Designing a nanobody against a Glaciecola HIT domain-containing protein

We start with a 116-residue nanobody that sits against a HIT domain-containing protein from Glaciecola mainly through its second binding loop, CDR2. All structures and binding effects here are computed estimates, and none has been tested in the laboratory.

The target: MKFELDQRLQNDSFFVYKLPLSQVRLINDRQFIWCVLIPEINNITEIIELNEAQQAALWQESAMLSRALQKGFYPDKLNVAAIGNIVSQLHVHHLCRFKVDIAWPAPVWGRQPMVGYEENKHGMLSEKISKLLKEQQSL

The starting nanobody: EVQLVESGGGLVQAGGSLRLFCAASGFTVEDYLLAWLRQAPGKRREWVALIIDVEPIMYADSVKDRFTISRDNAKNTVSLQMNSLKPEDTAIYFCARPLGRNRYLWGQGTQVTVSS

Predicted complex (target, then binder):
Amino acid sequence: MKFELDQRLQNDSFFVYKLPLSQVRLINDRQFIWCVLIPEINNITEIIELNEAQQAALWQESAMLSRALQKGFYPDKLNVAAIGNIVSQLHVHHLCRFKVDIAWPAPVWGRQPMVGYEENKHGMLSEKISKLLKEQQSL
Amino acid sequence: EVQLVESGGGLVQAGGSLRLFCAASGFTVEDYLLAWLRQAPGKRREWVALIIDVEPIMYADSVKDRFTISRDNAKNTVSLQMNSLKPEDTAIYFCARPLGRNRYLWGQGTQVTVSS
Repeated sequence: MKFELDQRLQNDSFFVYKLPLSQVRLINDRQFIWCVLIPEINNITEIIELNEAQQAALWQESAMLSRALQKGFYPDKLNVAAIGNIVSQLHVHHLCRFKVDIAWPAPVWGRQPMVGYEENKHGMLSEKISKLLKEQQSL
Repeated sequence: EVQLVESGGGLVQAGGSLRLFCAASGFTVEDYLLAWLRQAPGKRREWVALIIDVEPIMYADSVKDRFTISRDNAKNTVSLQMNSLKPEDTAIYFCARPLGRNRYLWGQGTQVTVSS
């Protein structure tokens, strides 16, 4: 059965890279460097619904994404969270946080509206993240 | 040798404008995150603006809508356009390249003084 990405996740983000279990997408909010890791398994809403091998793969892929973001952007902190109160399809947020970012020190969820990237201005950022992820897979 | 050198500071009346420049040598500004920070007398060094790529670009709340960070890849420089200046903007302004783990490549700083 073909994986079906939630329409709201698709509309609010850009595809970046496919890992063995998950796809990585860039959230359409230029106020942050904000990715989501989405296991490509239908009808999963919680991490514990994955089997043990899938949970291990998810954490390995989260570590790959976290190292890519750290190497590429030198954030003050990474925030990693599974929320899902609006979109229940399992997606794990990975954000670079900077002390200068608009929400510091608060979590970003529920604070202000997203500010989308202007026409095609996400492309170079998406490509950089994709390259960094490819490098992580080669290690 | 890797260096950052700030210029463009000076004395300006409140409500005025200044443009700061940061010249980079030994690396290409296009390839790296670059920032402006400032340190007012008796205060901690604080972030002013961060340019990551074309976007995101981030600003401290206190300078939002008044300051603009930009790159000039041809001249290998980063600049900070400061408009509607206030006395509280008085500080030494530093250009920086983050290196990770709280390390930075720093410039020497340029003084901005805003008189009331």

Numbering runs sequentially along each chain, without an antibody scheme. The binder's Leu33 in CDR1, Trp47 in the framework, and Leu50, Ile52 and Met58 in CDR2 cover a hydrophobic patch formed by the target's Ile33, Phe73, Phe98 and Val100. Beside it, binder Val54, Glu55 and Pro56 meet a more polar region, where Glu55 forms a salt bridge with target Arg30. Each step modifies the best design so far, the incumbent, and is judged against it.

1. With L50F, I52V, Y59M and G100Y, the modelled interface deteriorates. Binder Leu50 and Ile52 both rest on target Phe98, while Tyr59 and Gly100 only graze the target. Enlarging one central side chain and shrinking its neighbour may spoil the fit, but the variant has no reliable pose in which to check.

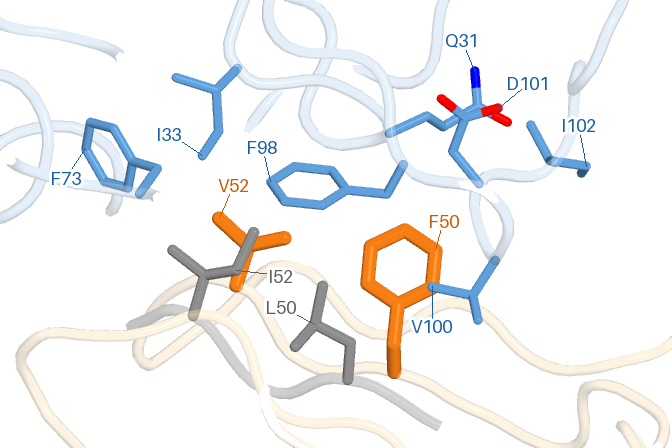
I52V and L50F beside target Phe73, Phe98 and Val100, with old side chains gray, new ones orange and target residues blue. In every panel, a dashed line is a polar contact in that particular model; the text goes by what most predictions agree on, which may be fewer bonds.

2. P56V and I57K give a better predicted binder, which becomes the incumbent. Binder Pro56 lay against target Arg30 and Ile33; valine keeps Ile33 and trades Arg30 for Tyr117, plausibly a good partner for a branched hydrophobic group. Position 57 makes no lasting contact either way. Elsewhere, binder Glu30 gains target Met124, and binder Val54 leaves target Lys121. Valine is the likelier contributor, though we cannot separate the two.

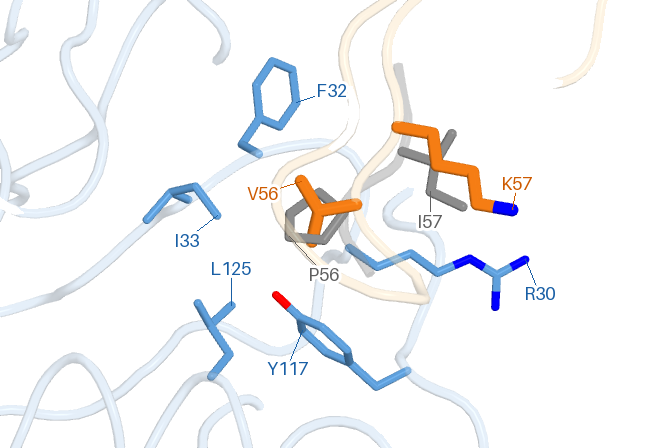
P56V and I57K with target Arg30, Ile33 and Tyr117.

3. L50F, D53R, E55L and L99A are expected to reduce affinity sharply. In the incumbent, binder Glu55 pairs with target Arg30 and hydrogen-bonds to the backbone of target Glu118. Leucine's side chain can do neither, and arginine at 53 brings positive charge toward target Lys121. Either could hurt, although the variant cannot be placed with confidence.

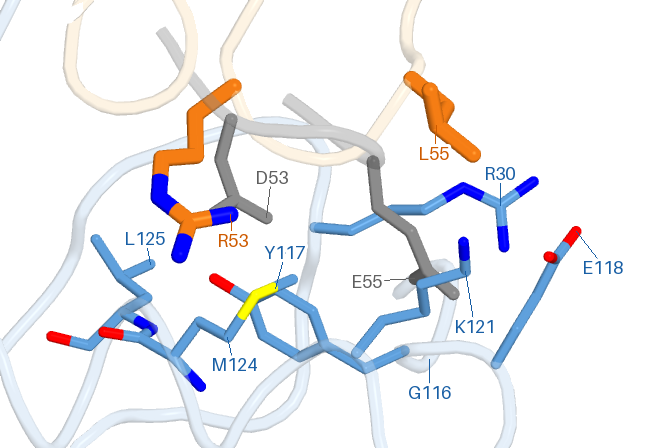
E55L and D53R near target Arg30, Glu118 and Lys121.

4. The combination E30V, V56D, M58W and G100L underperforms badly in silico. Binder Val56 lies against target Ile33 and Tyr117, where aspartate would probably pay a price for shedding water. Tryptophan may also be too bulky to replace flexible Met58 against target Phe98, Val100 and Asp101. No dependable pose emerges to distinguish these explanations.

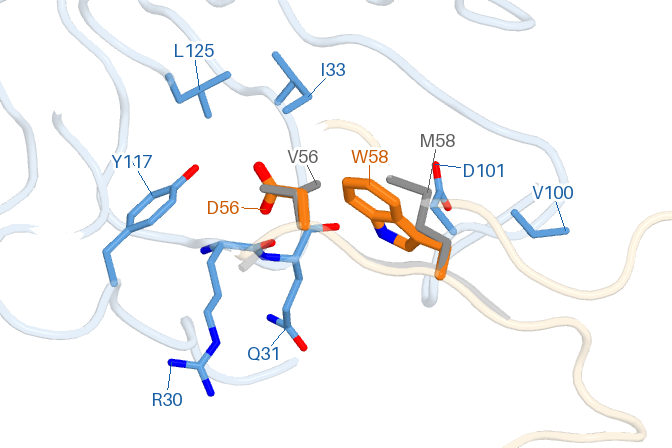
M58W and V56D, laid onto the earlier pose, with target Ile33, Val100 and Tyr117.

5. L50F, E55D and L99G make a much poorer predicted binder. Aspartate keeps the charge of binder Glu55 but is one carbon shorter, so it may struggle to reach target Arg30. However, phenylalanine again replaces the leucine lying on target Phe98 and Val100, and with the new placement uncertain, blame stays unassigned.

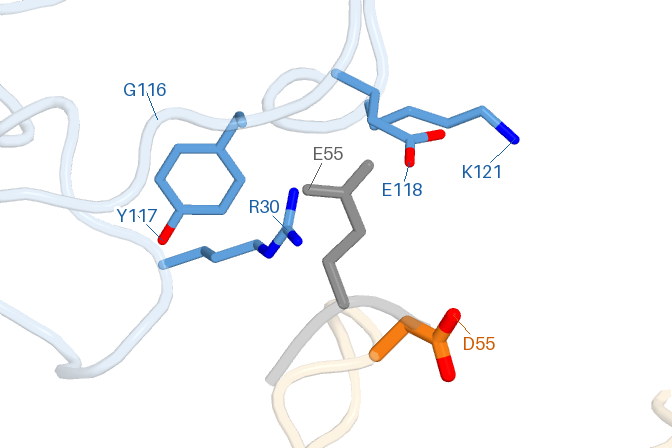
E55D, laid onto the earlier pose, near target Arg30, Tyr117 and Glu118.

6. After L33E, D53H, E55L and M58Y, the modelled interface deteriorates severely. Binder Leu33 had rested on target Phe73 and Phe98, whose rings offer little to a carboxylate. The acid at 55 also disappears, and a rigid ring replaces Met58. Any of these could explain why the binder finds no convincing position.

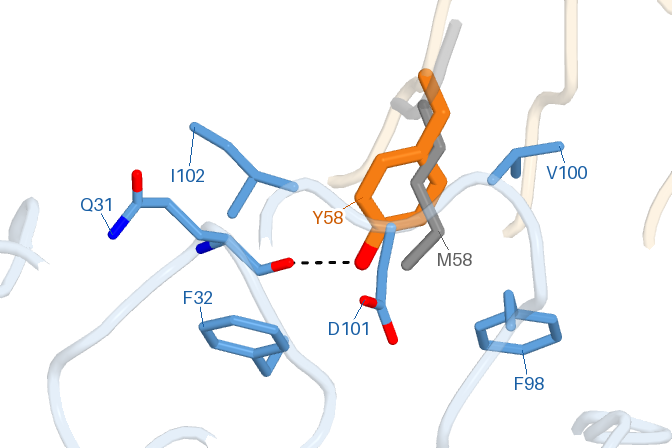
M58Y beside target Phe98, Val100 and Asp101.

7. D31N, L33I, D53E and E55D are expected to reduce affinity. The binder shifts: its Ile33 retains target Phe73 and Phe98, and its Glu53 gains a salt bridge to target Lys128. But binder Asp55 loses target Arg30 and Glu118, making only a backbone hydrogen bond with Lys121, and binder Leu50 leaves the hydrophobic patch. The new contacts, including some from the framework, apparently fail to compensate.

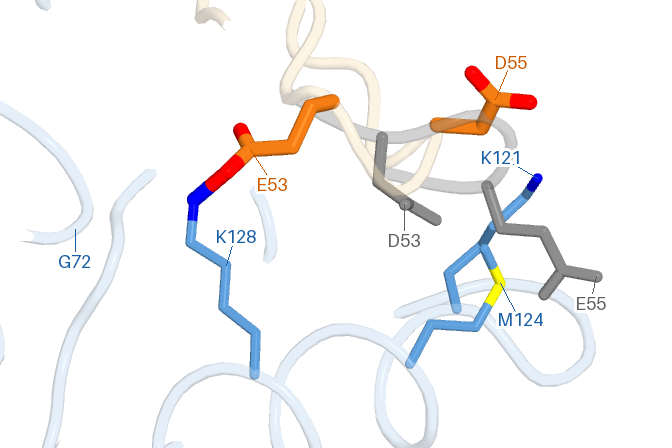
E55D and D53E with target Lys121, Met124 and Lys128, the old binder laid onto the new pose.

8. The pair D31S and L99I underperforms in silico. Binder Asp31 only brushes target Lys128, and serine makes no steady contact; position 99 skims target Tyr74 before and after. Losing a weak charge attraction is one possibility, but the contacts explain little.

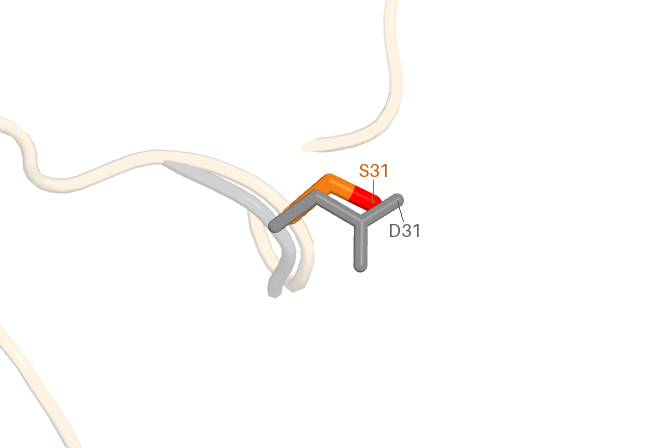
D31S, with no target residue close enough to be drawn.

9. D53T, M58D, Y59G and G100D yield a far poorer predicted binder. Of the residues replaced, only Met58 has substantial contacts. Aspartate there would face hydrophobic Phe98 and Val100 and negatively charged Asp101 on the target, a likely mismatch on both counts. The variant's placement is too uncertain to confirm this.

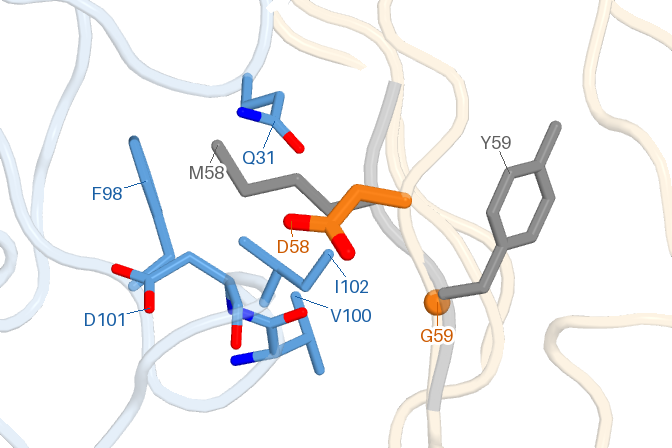
M58D and Y59G, laid onto the earlier pose, with target Phe98, Val100 and Asp101.

10. D53Y alone is expected to reduce affinity greatly. Binder Asp53 sits at the very edge of contact with target Lys121, Met124 and Leu125, yet tyrosine leaves no trustworthy pose. Perhaps the ring lacks room, or the nearby lysines favor an acid. A position with little contact can still be sensitive.

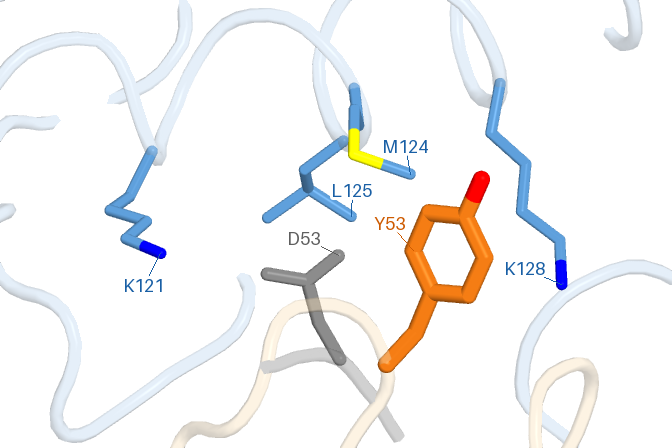
D53Y near target Lys121, Met124, Leu125 and Lys128.

11. With E55R alone, the modelled interface deteriorates drastically. The binder's glutamate lay against target Arg30 and Lys121, so arginine would exchange a salt bridge for positive charge among positive neighbours. No reliable pose remains, and repulsion is the natural inference.

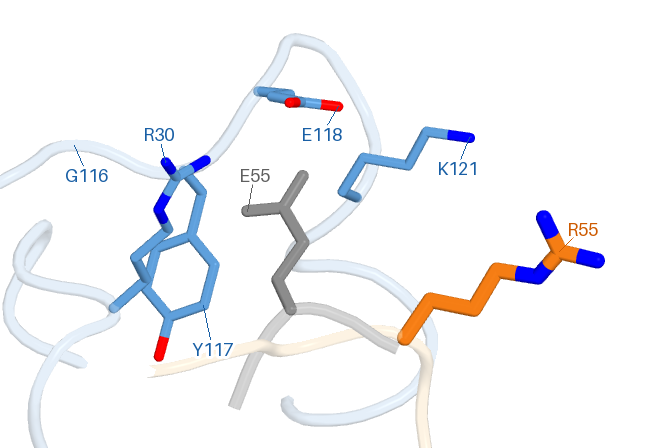
E55R beside target Arg30, Glu118 and Lys121.

12. D53Y, V56L, Y59V and G100L underperform by a wide margin in silico. Leucine may crowd the place where binder Val56 meets target Ile33 and Tyr117, though the new geometry is unresolved. Since D53Y was damaging by itself, we learn little about its companions.

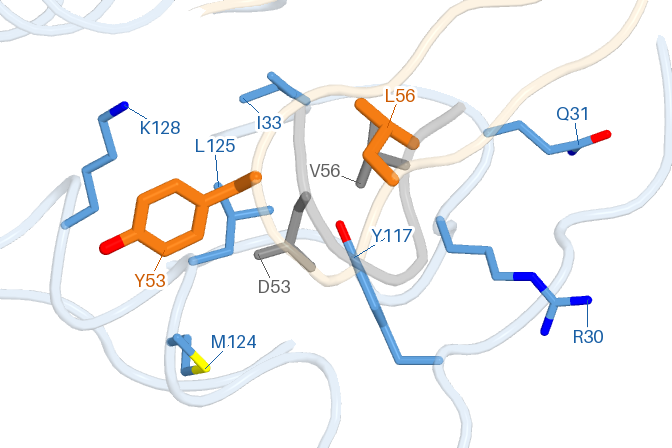
V56L and D53Y with target Ile33, Tyr117 and Met124.

13. L50I and M58H produce a much poorer predicted binder. Both original residues press on target Phe98 and Val100. Isoleucine branches closer to the backbone, and histidine is more polar and rigid than methionine. Either may disturb this shared patch, and the variant settles into no clear pose.

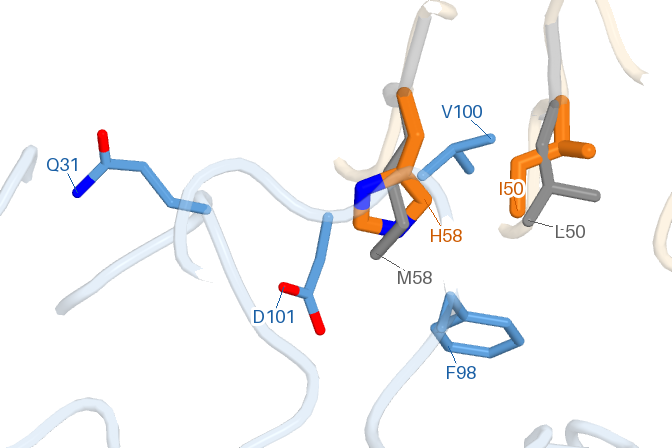
M58H and L50I, laid onto the earlier pose, beside target Phe98, Val100 and Asp101.

14. The set L34M, R101K and Y104F outperforms the incumbent in silico and is carried forward. None of these positions holds a steady target contact before or after, although binder Val56 now also reaches target Arg30. The substitutions may adjust how the loops sit; direct contacts do not explain the gain.

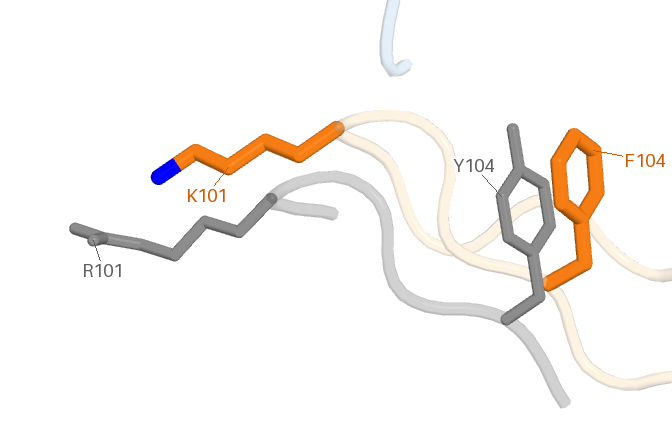
R101K and Y104F, with no target residue near enough to show.

15. With E30Q, L33P, V54E and P98I, the modelled interface improves, and all four enter the incumbent. Binder Pro33 keeps target Phe73 and exchanges Phe98 for Tyr74, which binder Tyr32 now also meets. Among the binder's other new residues, Gln30 loosens the contact with target Met124, Glu54 has no steady partner, and Ile98 grazes target Tyr74 as proline did. Better seating of CDR1 on the aromatic rings is plausible, but no substitution is isolated.

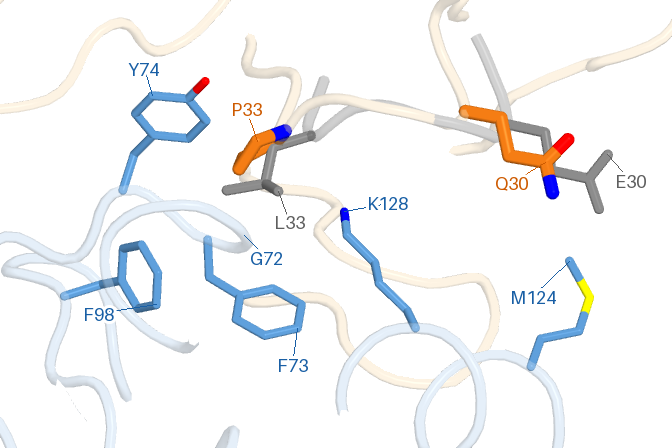
L33P and E30Q with target Phe73, Tyr74 and Met124.

16. L50S, Y59I and I98S leave predicted binding about the same, so the incumbent stays. Serine at 50 gives up most of the packing on target Phe98 and Val100, and binder Glu55 loses its salt bridge and hydrogen bond. Meanwhile, binder Asp53 gains target Leu125, and binder Asn102 gains target Lys99 and a backbone hydrogen bond with Asp76. Gains and losses seem to cancel, suggesting that neither the leucine nor the salt bridge is indispensable.

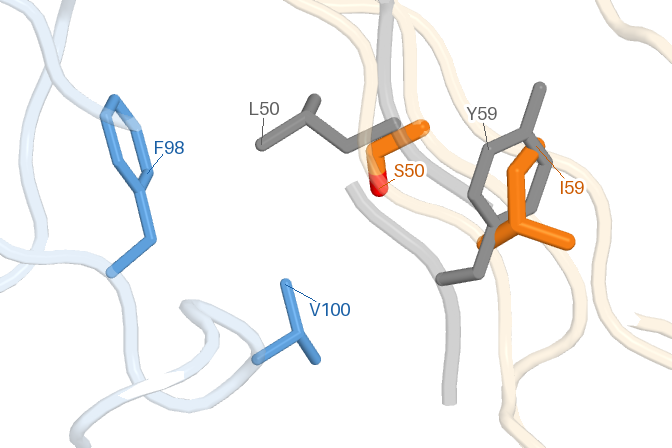
L50S and Y59I beside target Phe98 and Val100.

17. D31E performs about as well as the incumbent in silico and is not adopted. Either acid only brushes target Lys128, so the extra length appears to add nothing.

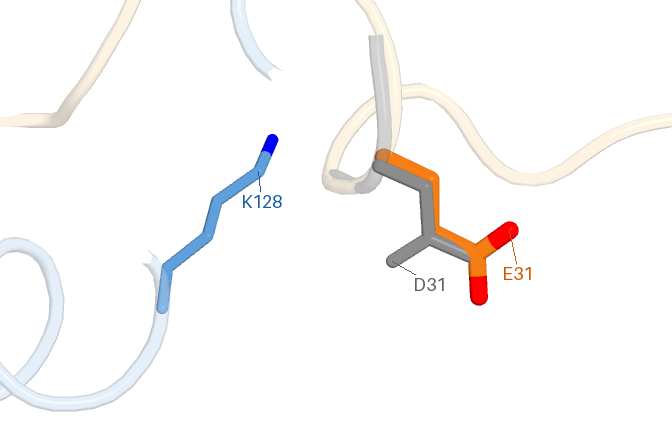
D31E near target Lys128.

18. I98P is expected to enhance affinity, and the restored proline is kept. Both residues make only glancing contact with target Tyr74, so contacts do not explain the result; proline may help hold CDR3 in shape. This suggests that step 15 succeeded despite P98I.

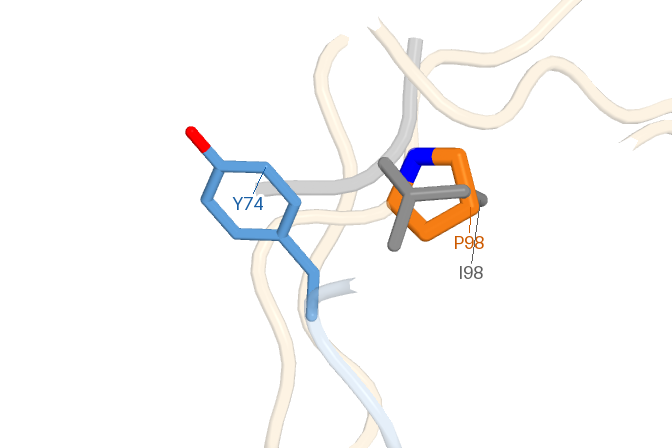
I98P beside target Tyr74.

The design from step 18 is the best overall, a far better predicted binder than the start, with a confidently modelled interface. It carries E30Q, L33P, L34M, V54E, P56V, I57K, R101K and Y104F.

Its sequence: EVQLVESGGGLVQAGGSLRLFCAASGFTVQDYPMAWLRQAPGKRREWVALIIDEEVKMYADSVKDRFTISRDNAKNTVSLQMNSLKPEDTAIYFCARPLGKNRFLWGQGTQVTVSS

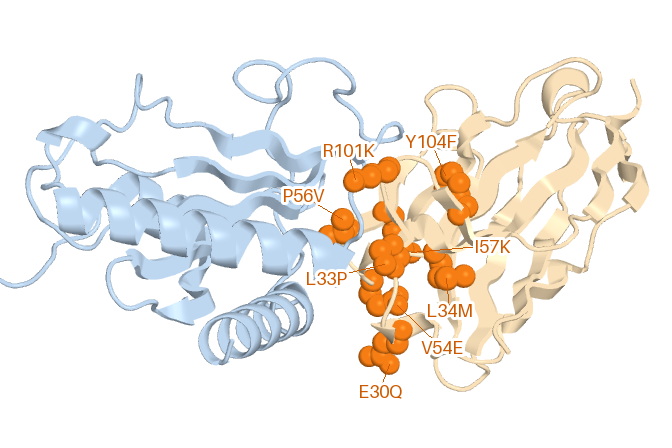
The whole final complex, with the target pale blue, the binder pale orange and side chains that differ from the start as orange spheres.

So what does this target want? The predictions favor hydrophobic cover for its Ile33, Phe73, Phe98 and Val100, supplied by binder Trp47, Leu50, Ile52 and Met58. They favor designs with compact Val56 against target Ile33 and Tyr117, and with binder Tyr32 and Pro33 against target Tyr74. At the polar edge, they prefer glutamate at binder position 55, long enough to reach target Arg30 and the backbone of Glu118. Backbone hydrogen bonds link binder Asp31 to target Lys128 and binder Asn102 to target Asp76, and proline is preferred to isoleucine at binder position 98.

The clearest things to avoid, each modelled alone, are tyrosine at binder position 53 and arginine at 55. More tentatively, because these came in combinations, the predictions disfavor acids at 33, 56 or 58, phenylalanine at 50, and rings in place of Met58.